User: The target is an acyl carrier protein from Streptomyces: MSTPAPKFQDRMLQLLAEQLDLDAEELRPEQTFRELGVDSLALVELVVAVENDLDLEFPAELDGVSRESTLGEACSALEALAVPGRTPAGPAGGEARVEG

The starting binder is a nanobody: EVQLVESGGGLVQAGGSLRLSCAASGFTISNSPVTWYRQAPGKEREWVAAIDDDDSYEYADSVKGRFTISRDNSKNTVYLQMNSLKPEDTAVYYCNVVLEGEDDKLLLYWGQGTQVTVSS

The predicted pose of the binder on its target:
């Protein structure tokens, strides 16, 4: 059983609602991204919005996040993957860099 | 090994043009949505333009009519042609690709970024 902290889930759903031009109360954790018409590009936009709003970084591989995920499942997965991105931009910067 | 390498940034005067490239290796870019984002100092990362796997495209309102995204599959590269540049366009520009891995999981890869500086 994975229950995200109220702050994380509430903010993610709020950001998604803003992206979809809905009220956050219209979103339910049981809905899937596919049911809401959220495609892969819209998911990237959500991930970036969450990174910006909560000052976080996510890895390239988003285990447990897909268009078939429920909002609740994706929220739990993203919260588990998140790393704080607290350092202001500098030589070691918080840019989204991916190296294999 | 999946890599994205942005290039084409530089210093340009207002009204000028630059063409950014996002060269992909380790996968075929023609099958994947590609997005350009930018981040100015002290600001949040901002969506700029996207090209979908069906070659449909969208632009942020702030760049419509000035920027053009395109894909050249023979070079495994996506381009962002930036015309009529303004000081407000100054930022590090990043490309992002979304890949679907096994079990439909999403893989988000970002390039290292290329600096664009527009002087007045």
């Amino acid at each position: 059983m994975s229950t995200p902290a109220p702050k994380f889930q509430d903010r993610m759903l709020q950001l998604l609602a803003e992206q979809l031009d809905l009220d956050a109360e219209e979103l339910r954790p049981e809905q899937t991204f596919r049911e809401l018409g959220v495609d892969s590009l819209a998911l990237v936009e959500l991930v970036v919005a969450v990174e910006n709003d909560l000052d976080l970084e996510f890895p390239a591989e988003l285990d447990g996040v897909s268009r078939e995920s429920t909002l609740g499942e994706a929220c739990s997965a993203l919260e588990a993957l998140a790393v704080p991105g607290r350092t202001p931009a500098g030589p070691a910067g918080g840019e989204a860099r991916v190296e294999g | 090994e999946v890599q994205l390498v942005e290039s084409g940034g530089g210093l340009v005067q207002a009204g000028g043009s630059l063409r950014l490239s996002c060269a992909a290796s380790g996968f075929t870019i023609s099958n994947s949505p590609v997005t350009w984002y930018r981040q100015a100092p002290g600001k949040e990362r901002e969506w700029v333009a996207a090209i979908d796997d069906d070659d449909s495209y969208e632009y942020a309102d702030s760049v419509k009519g000035r920027f053009t995204i395109s894909r050249d599959n023979s070079k495994n590269t996506v381009y962002l042609q930036m015309n009529s540049l303004k000081p407000e366009d100054t930022a590090v520009y990043y490309c992002n690709v979304v890949l679907e891995g096994e079990d439909d999981k999403l893989l988000l890869y970002w390039g290292q970024g290329t600096q664009v500086t527009v002087s007045s």

Where do they meet?

Advisor: The nanobody's framework and CDR3 cover a target helix bearing Leu43, Val44, Val47 and Val48, and CDR3 also follows the target's loop from Ala60 to Arg67. Numbering is sequential along each chain, with no antibody scheme. None of these binders has been made or assayed, so structures and binding effects alike are predictions.

User: Call the best design so far the parent. How does the binder mutant E100D/L106N compare with it?

Advisor: Glu100 forms a salt bridge with the target's Arg67, while Leu106 rests on target Leu43 and makes backbone hydrogen bonds to Leu62 and Val65. The mutant ranks worse, with no reliable pose. Losing a hydrophobic side chain may matter, but the mutations are not separated.

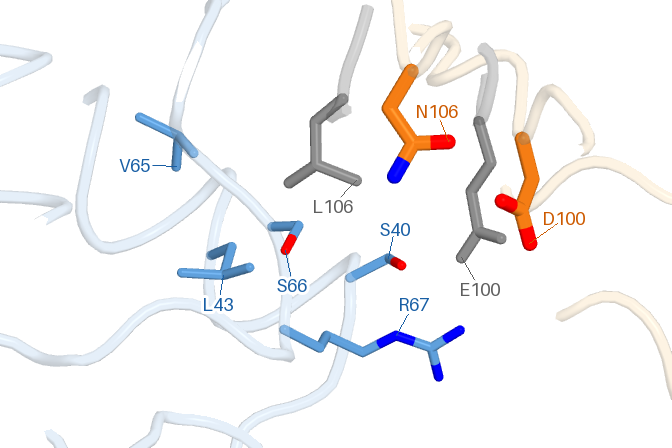
E100D/L106N laid onto the parent's pose near target Leu43 and Arg67, with old side chains gray, new ones orange and target residues blue. Here and below, any dashes link polar atoms that lie close in one sampled model; some don't hold up in repeat predictions, and the text doesn't count them.

User: What about N96T/Y109F?

Advisor: Asn96 grazes the target's Val44, and Tyr109 lies against its Ala60. Predicted binding is reduced. Neither replacement keeps a steady target contact, so either could be responsible.

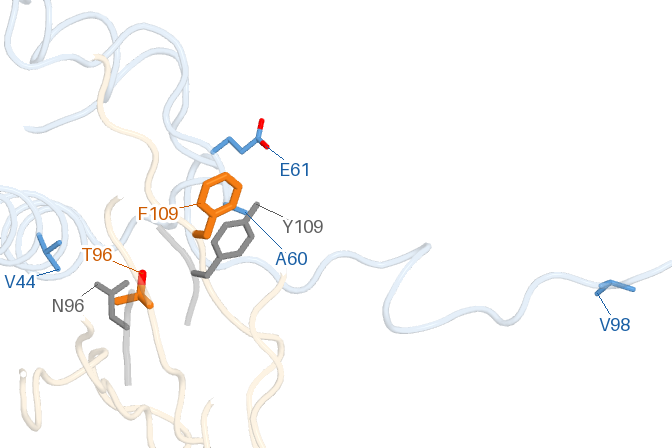
N96T/Y109F with target Val44, Ala60 and Glu61.

User: And L108A/Y109W?

Advisor: Leu108 nestles among the target's Val44, Val47 and Leu62 and hydrogen-bonds to the Ala60 backbone, where Tyr109 packs. The pair is computed to be unfavorable. Trp109 still meets Ala60, but Ala108 keeps only the backbone bond, and binder Tyr37 loses target Val44. Alanine probably leaves the hydrophobic patch underfilled.

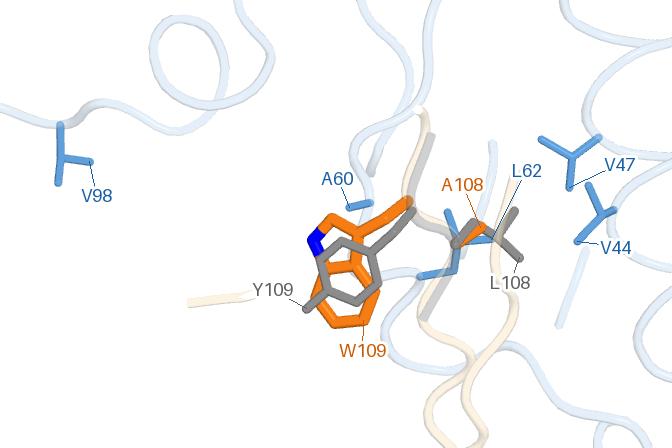
L108A/Y109W with target Val44, Val47, Ala60 and Leu62.

User: What does D104G/L108Y do?

Advisor: Asp104 only brushes the target's Val65 and Ser66, while Leu108 covers that patch. The predicted effect is negative. Tyr108 keeps all of leucine's partners and Gly104 still skims Ser66, so the contacts offer little explanation.

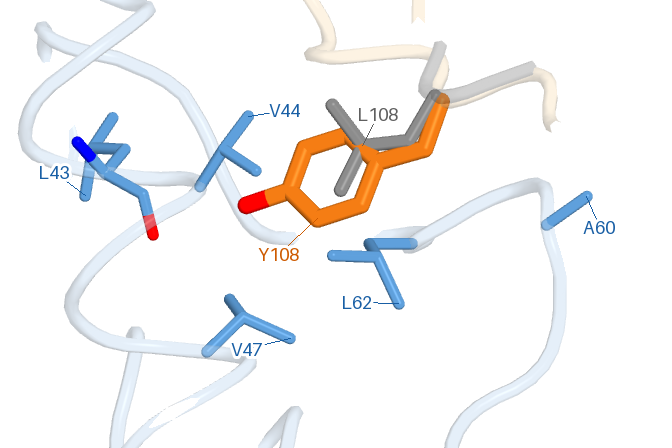
L108Y among target Val44, Val47 and Leu62.

User: And D104E/L108E?

Advisor: Again, Asp104 is peripheral and Leu108 sits on hydrophobic residues. This mutant ranks far worse and cannot be placed with confidence. A charge against the target's valines is the likelier cause, though it is not isolated.

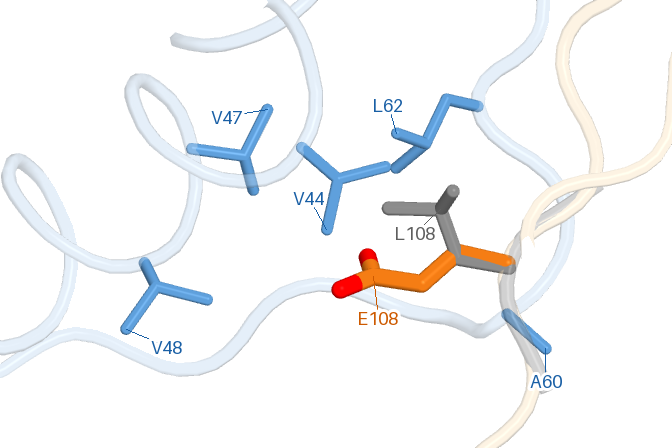
L108E with target Val44, Val47 and Leu62.

User: How does E100D/K105T fare?

Advisor: Glu100 pairs with the target's Arg67, and Lys105 lies along its Glu61, forming salt bridges with Glu61 and Asp63. The change is expected to enhance affinity, so this mutant becomes the parent. Asp100 keeps the Arg67 bridge, while Thr105 trades lysine's bridges for packing against Leu62 and Asp63. A close fit may outweigh exposed charge pairs, though neither mutation can be credited alone.

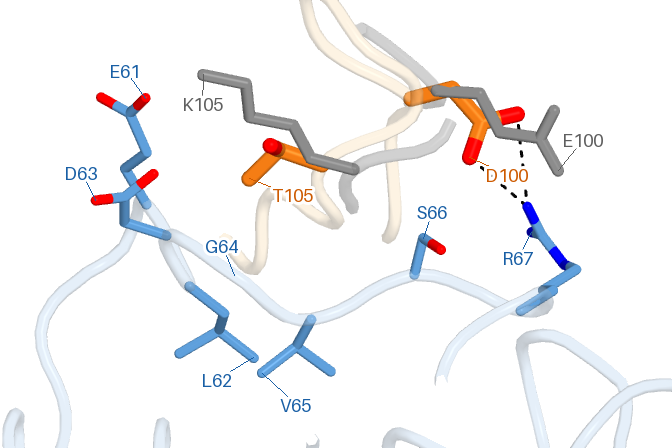
E100D/K105T along the target loop from Glu61 to Arg67.

User: What happens with T105F?

Advisor: Thr105 touches the target's Leu62 and Asp63. With phenylalanine, predicted binding is reduced. The ring reaches only Asp63, suggesting it is too bulky to settle against Leu62.

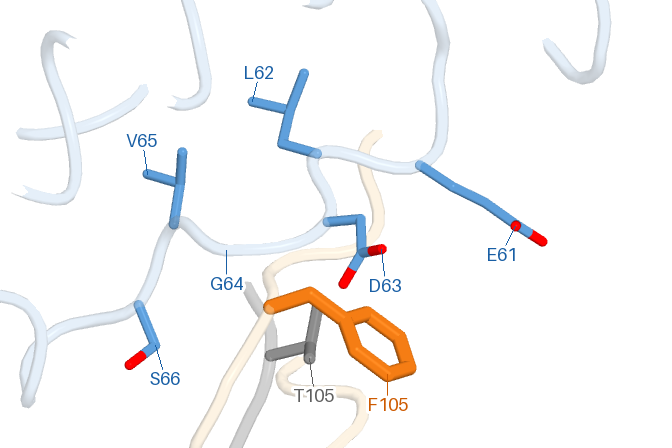
T105F beside target Leu62 and Asp63.

User: And T105R?

Advisor: It replaces the same threonine, resting on Leu62 and Asp63, and ranks worse. Arg105 forms a salt bridge with target Asp63 but misses Leu62, as lysine and phenylalanine do. Compact packing seems worth more here than charge pairing.

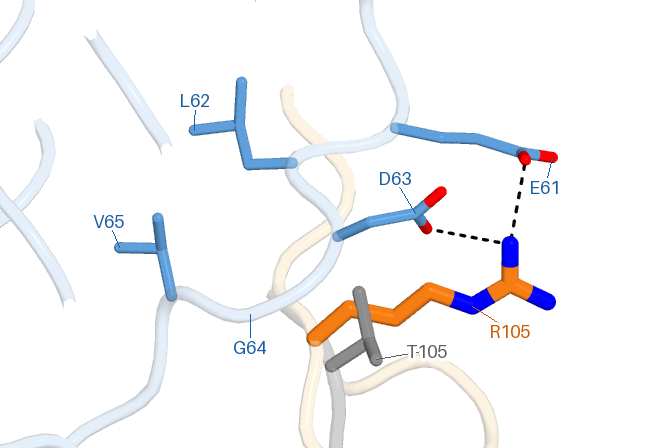
T105R beside target Glu61, Leu62 and Asp63.

User: What about D52H/D104E?

Advisor: Binder Asp52 touches the target's Leu41 and sits near the like-charged Asp39, while Asp104 hardly meets Val65 and Ser66. Predicted binding is essentially unchanged, and the parent stays. His52 keeps Leu41 without the repulsion, but Glu104 approaches target Glu68, and binder Ala50 loses Leu41. These effects may cancel, or each may be small.

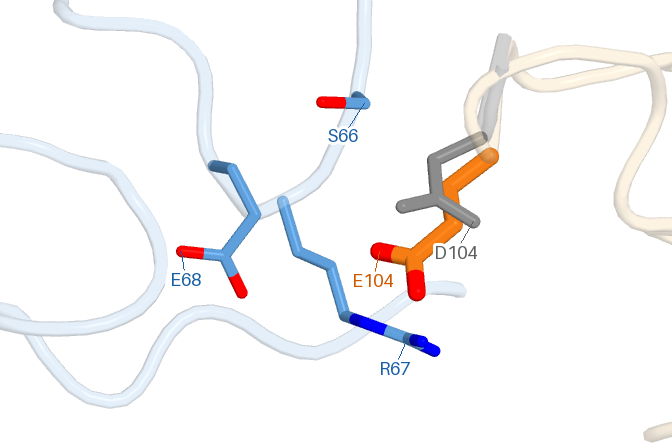
D104E near target Ser66, Arg67 and Glu68.

User: How about G101L/L107A?

Advisor: Gly101 has no lasting target contact, and Leu107 leans on the target's Glu61. The pair is computed to be favorable and joins the parent. Both new residues touch Glu61, and Tyr109 now hydrogen-bonds to it. Binder Pro33 and Trp110 gain target Ser40 and Val44 respectively, although Leu108 loses Leu62. Shrinking one side chain may make room for the other, but their contributions are not separated.

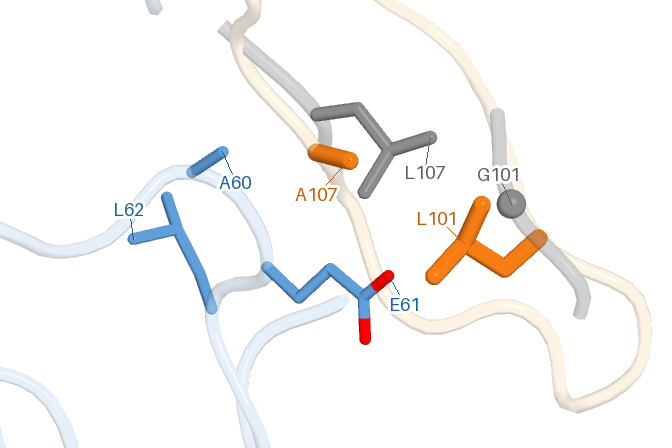
G101L/L107A around target Ala60, Glu61 and Leu62.

User: What does P33E/A107S do?

Advisor: Pro33, in CDR1, meets the target's Ser40, and Ala107 meets its Glu61. The predicted effect is strongly negative, and no dependable pose emerges. Glu33 might be repelled by target Asp39, or serine might suit position 107 poorly.

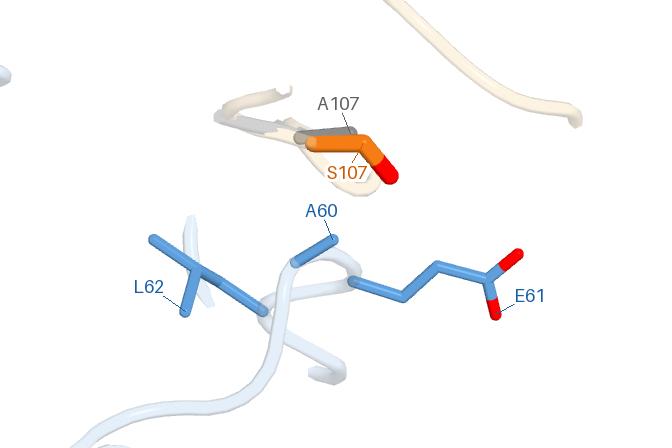
A107S near target Ala60, Glu61 and Leu62.

User: And A107P?

Advisor: Ala107 rests on target Glu61, between two binder residues that hydrogen-bond to the target's backbone. Proline is expected to reduce affinity sharply. The pose is uncertain, but its rigid ring and missing amide hydrogen plausibly disturb this paired stretch.

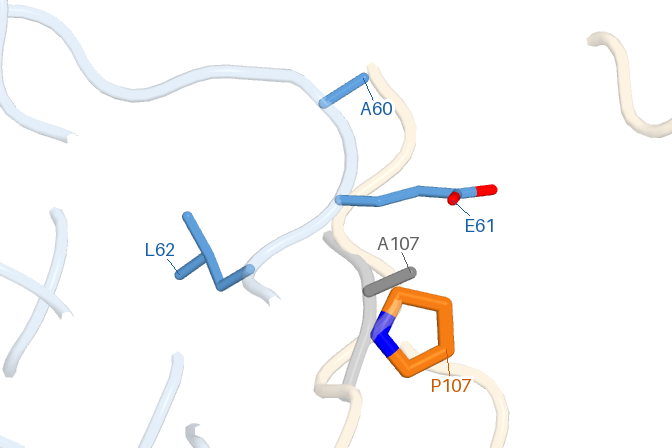
A107P near target Ala60, Glu61 and Leu62.

User: What about L106D?

Advisor: In the current parent, Leu106 packs against the target's Leu43, Val65, Ser66 and Arg67, with backbone bonds to Leu62 and Val65. The mutant ranks worse. Asp106 gains a salt bridge and a hydrogen bond with Arg67, and Leu108 recovers Leu62, but position 106 loses both backbone bonds and the Val65 packing. The new polar contacts apparently cannot repay that loss.

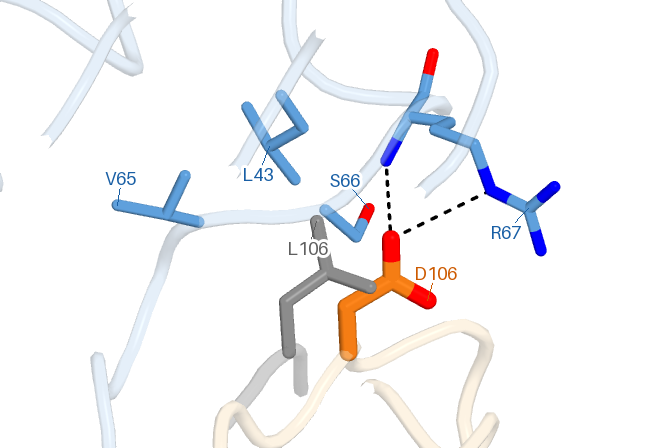
L106D with target Leu43, Val65, Ser66 and Arg67.

User: And L106S/Y109W?

Advisor: Leu106 makes those same contacts, while Tyr109 touches target Ala60 and hydrogen-bonds to Glu61. Predicted binding is reduced. Ser106 keeps the backbone bonds and adds a bond to Val65, but loses the packing, and Trp109 loses the Glu61 bond. Either loss could outweigh the gains elsewhere, where Thr105 bonds to target Gly64 and Leu108 regains Leu62.

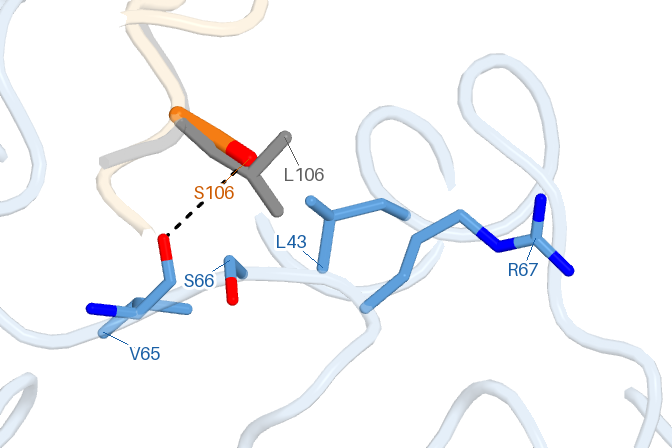
L106S with target Leu43, Val65, Ser66 and Arg67.

User: How does V98Y fare?

Advisor: Binder Val98 sits against the target's Ser40. Tyrosine is computed to be unfavorable. It hydrogen-bonds to Ser40 and reaches Val44, but the pose shifts. Binder Arg45 gains a backbone bond to target Asn52, while Pro33 loses Ser40, and Tyr37 and Asn96 lose Val44. The large ring probably pushes its neighbors off the helix.

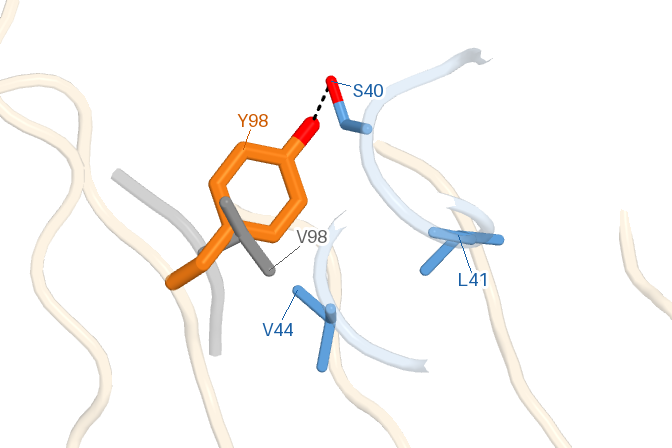
V98Y against target Ser40, Leu41 and Val44.

User: What about L106I?

Advisor: Leu106 spans target Leu43 and Val65 through Arg67, with its backbone bonded to Leu62 and Val65. Predicted binding is improved, and the mutation is kept. Ile106 gives up Leu43 but retains the rest, so no added contact explains the gain. Its β-branched side chain may favor the extended backbone that pairs with the target.

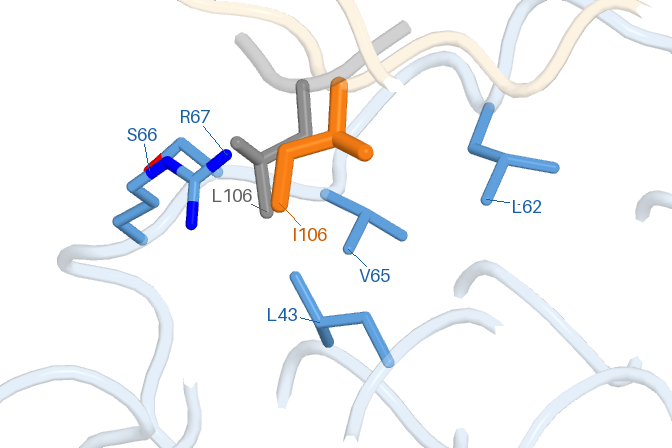
L106I with target Leu43, Leu62, Val65 and Arg67.

User: Which design is best overall?

Advisor: The one carrying E100D/G101L/K105T/L106I/L107A, which ranks far better than the start, with moderate confidence in its predicted interface: EVQLVESGGGLVQAGGSLRLSCAASGFTISNSPVTWYRQAPGKEREWVAAIDDDDSYEYADSVKGRFTISRDNSKNTVYLQMNSLKPEDTAVYYCNVVLDLEDDTIALYWGQGTQVTVSS

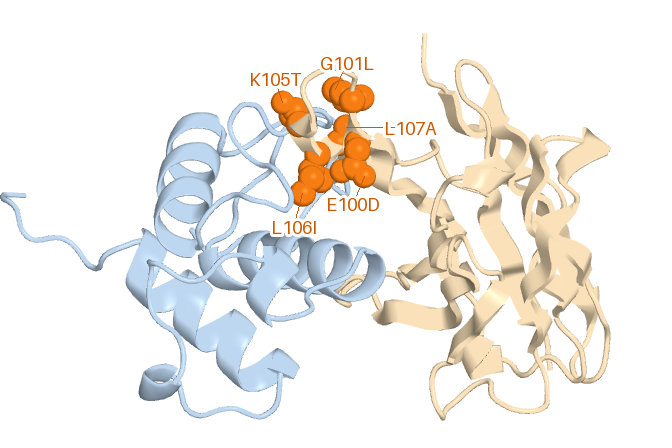
The final complex, with the target pale blue, the binder pale orange and side chains that differ from the start as orange spheres.

User: So what does this target want from a binder?

Advisor: The predictions favor a CDR3 whose backbone pairs with the target's Ala60, Leu62 and Val65, through binder positions 106 and 108. Both seem to want aliphatic side chains: isoleucine at 106, and leucine at 108 against target Val44 and Val47. Framework Tyr37 and Trp110 cover target Val44 and Val48, and Arg45 pairs with target Glu51.

Around that core, they favor an acid at 100 facing the target's Arg67, and compact residues at 98 and 105, namely valine and threonine. Leu101 with Ala107, and Tyr109 with its hydroxyl, engage target Glu61.

They disfavor proline at 107, bulky side chains at 98 or 105, and polar ones at 106. Shrinking, enlarging or charging position 108 also looks unfavorable, though those mutations all come in pairs. Above all, a new salt bridge or hydrogen bond is not predicted to help when it costs close packing or backbone pairing.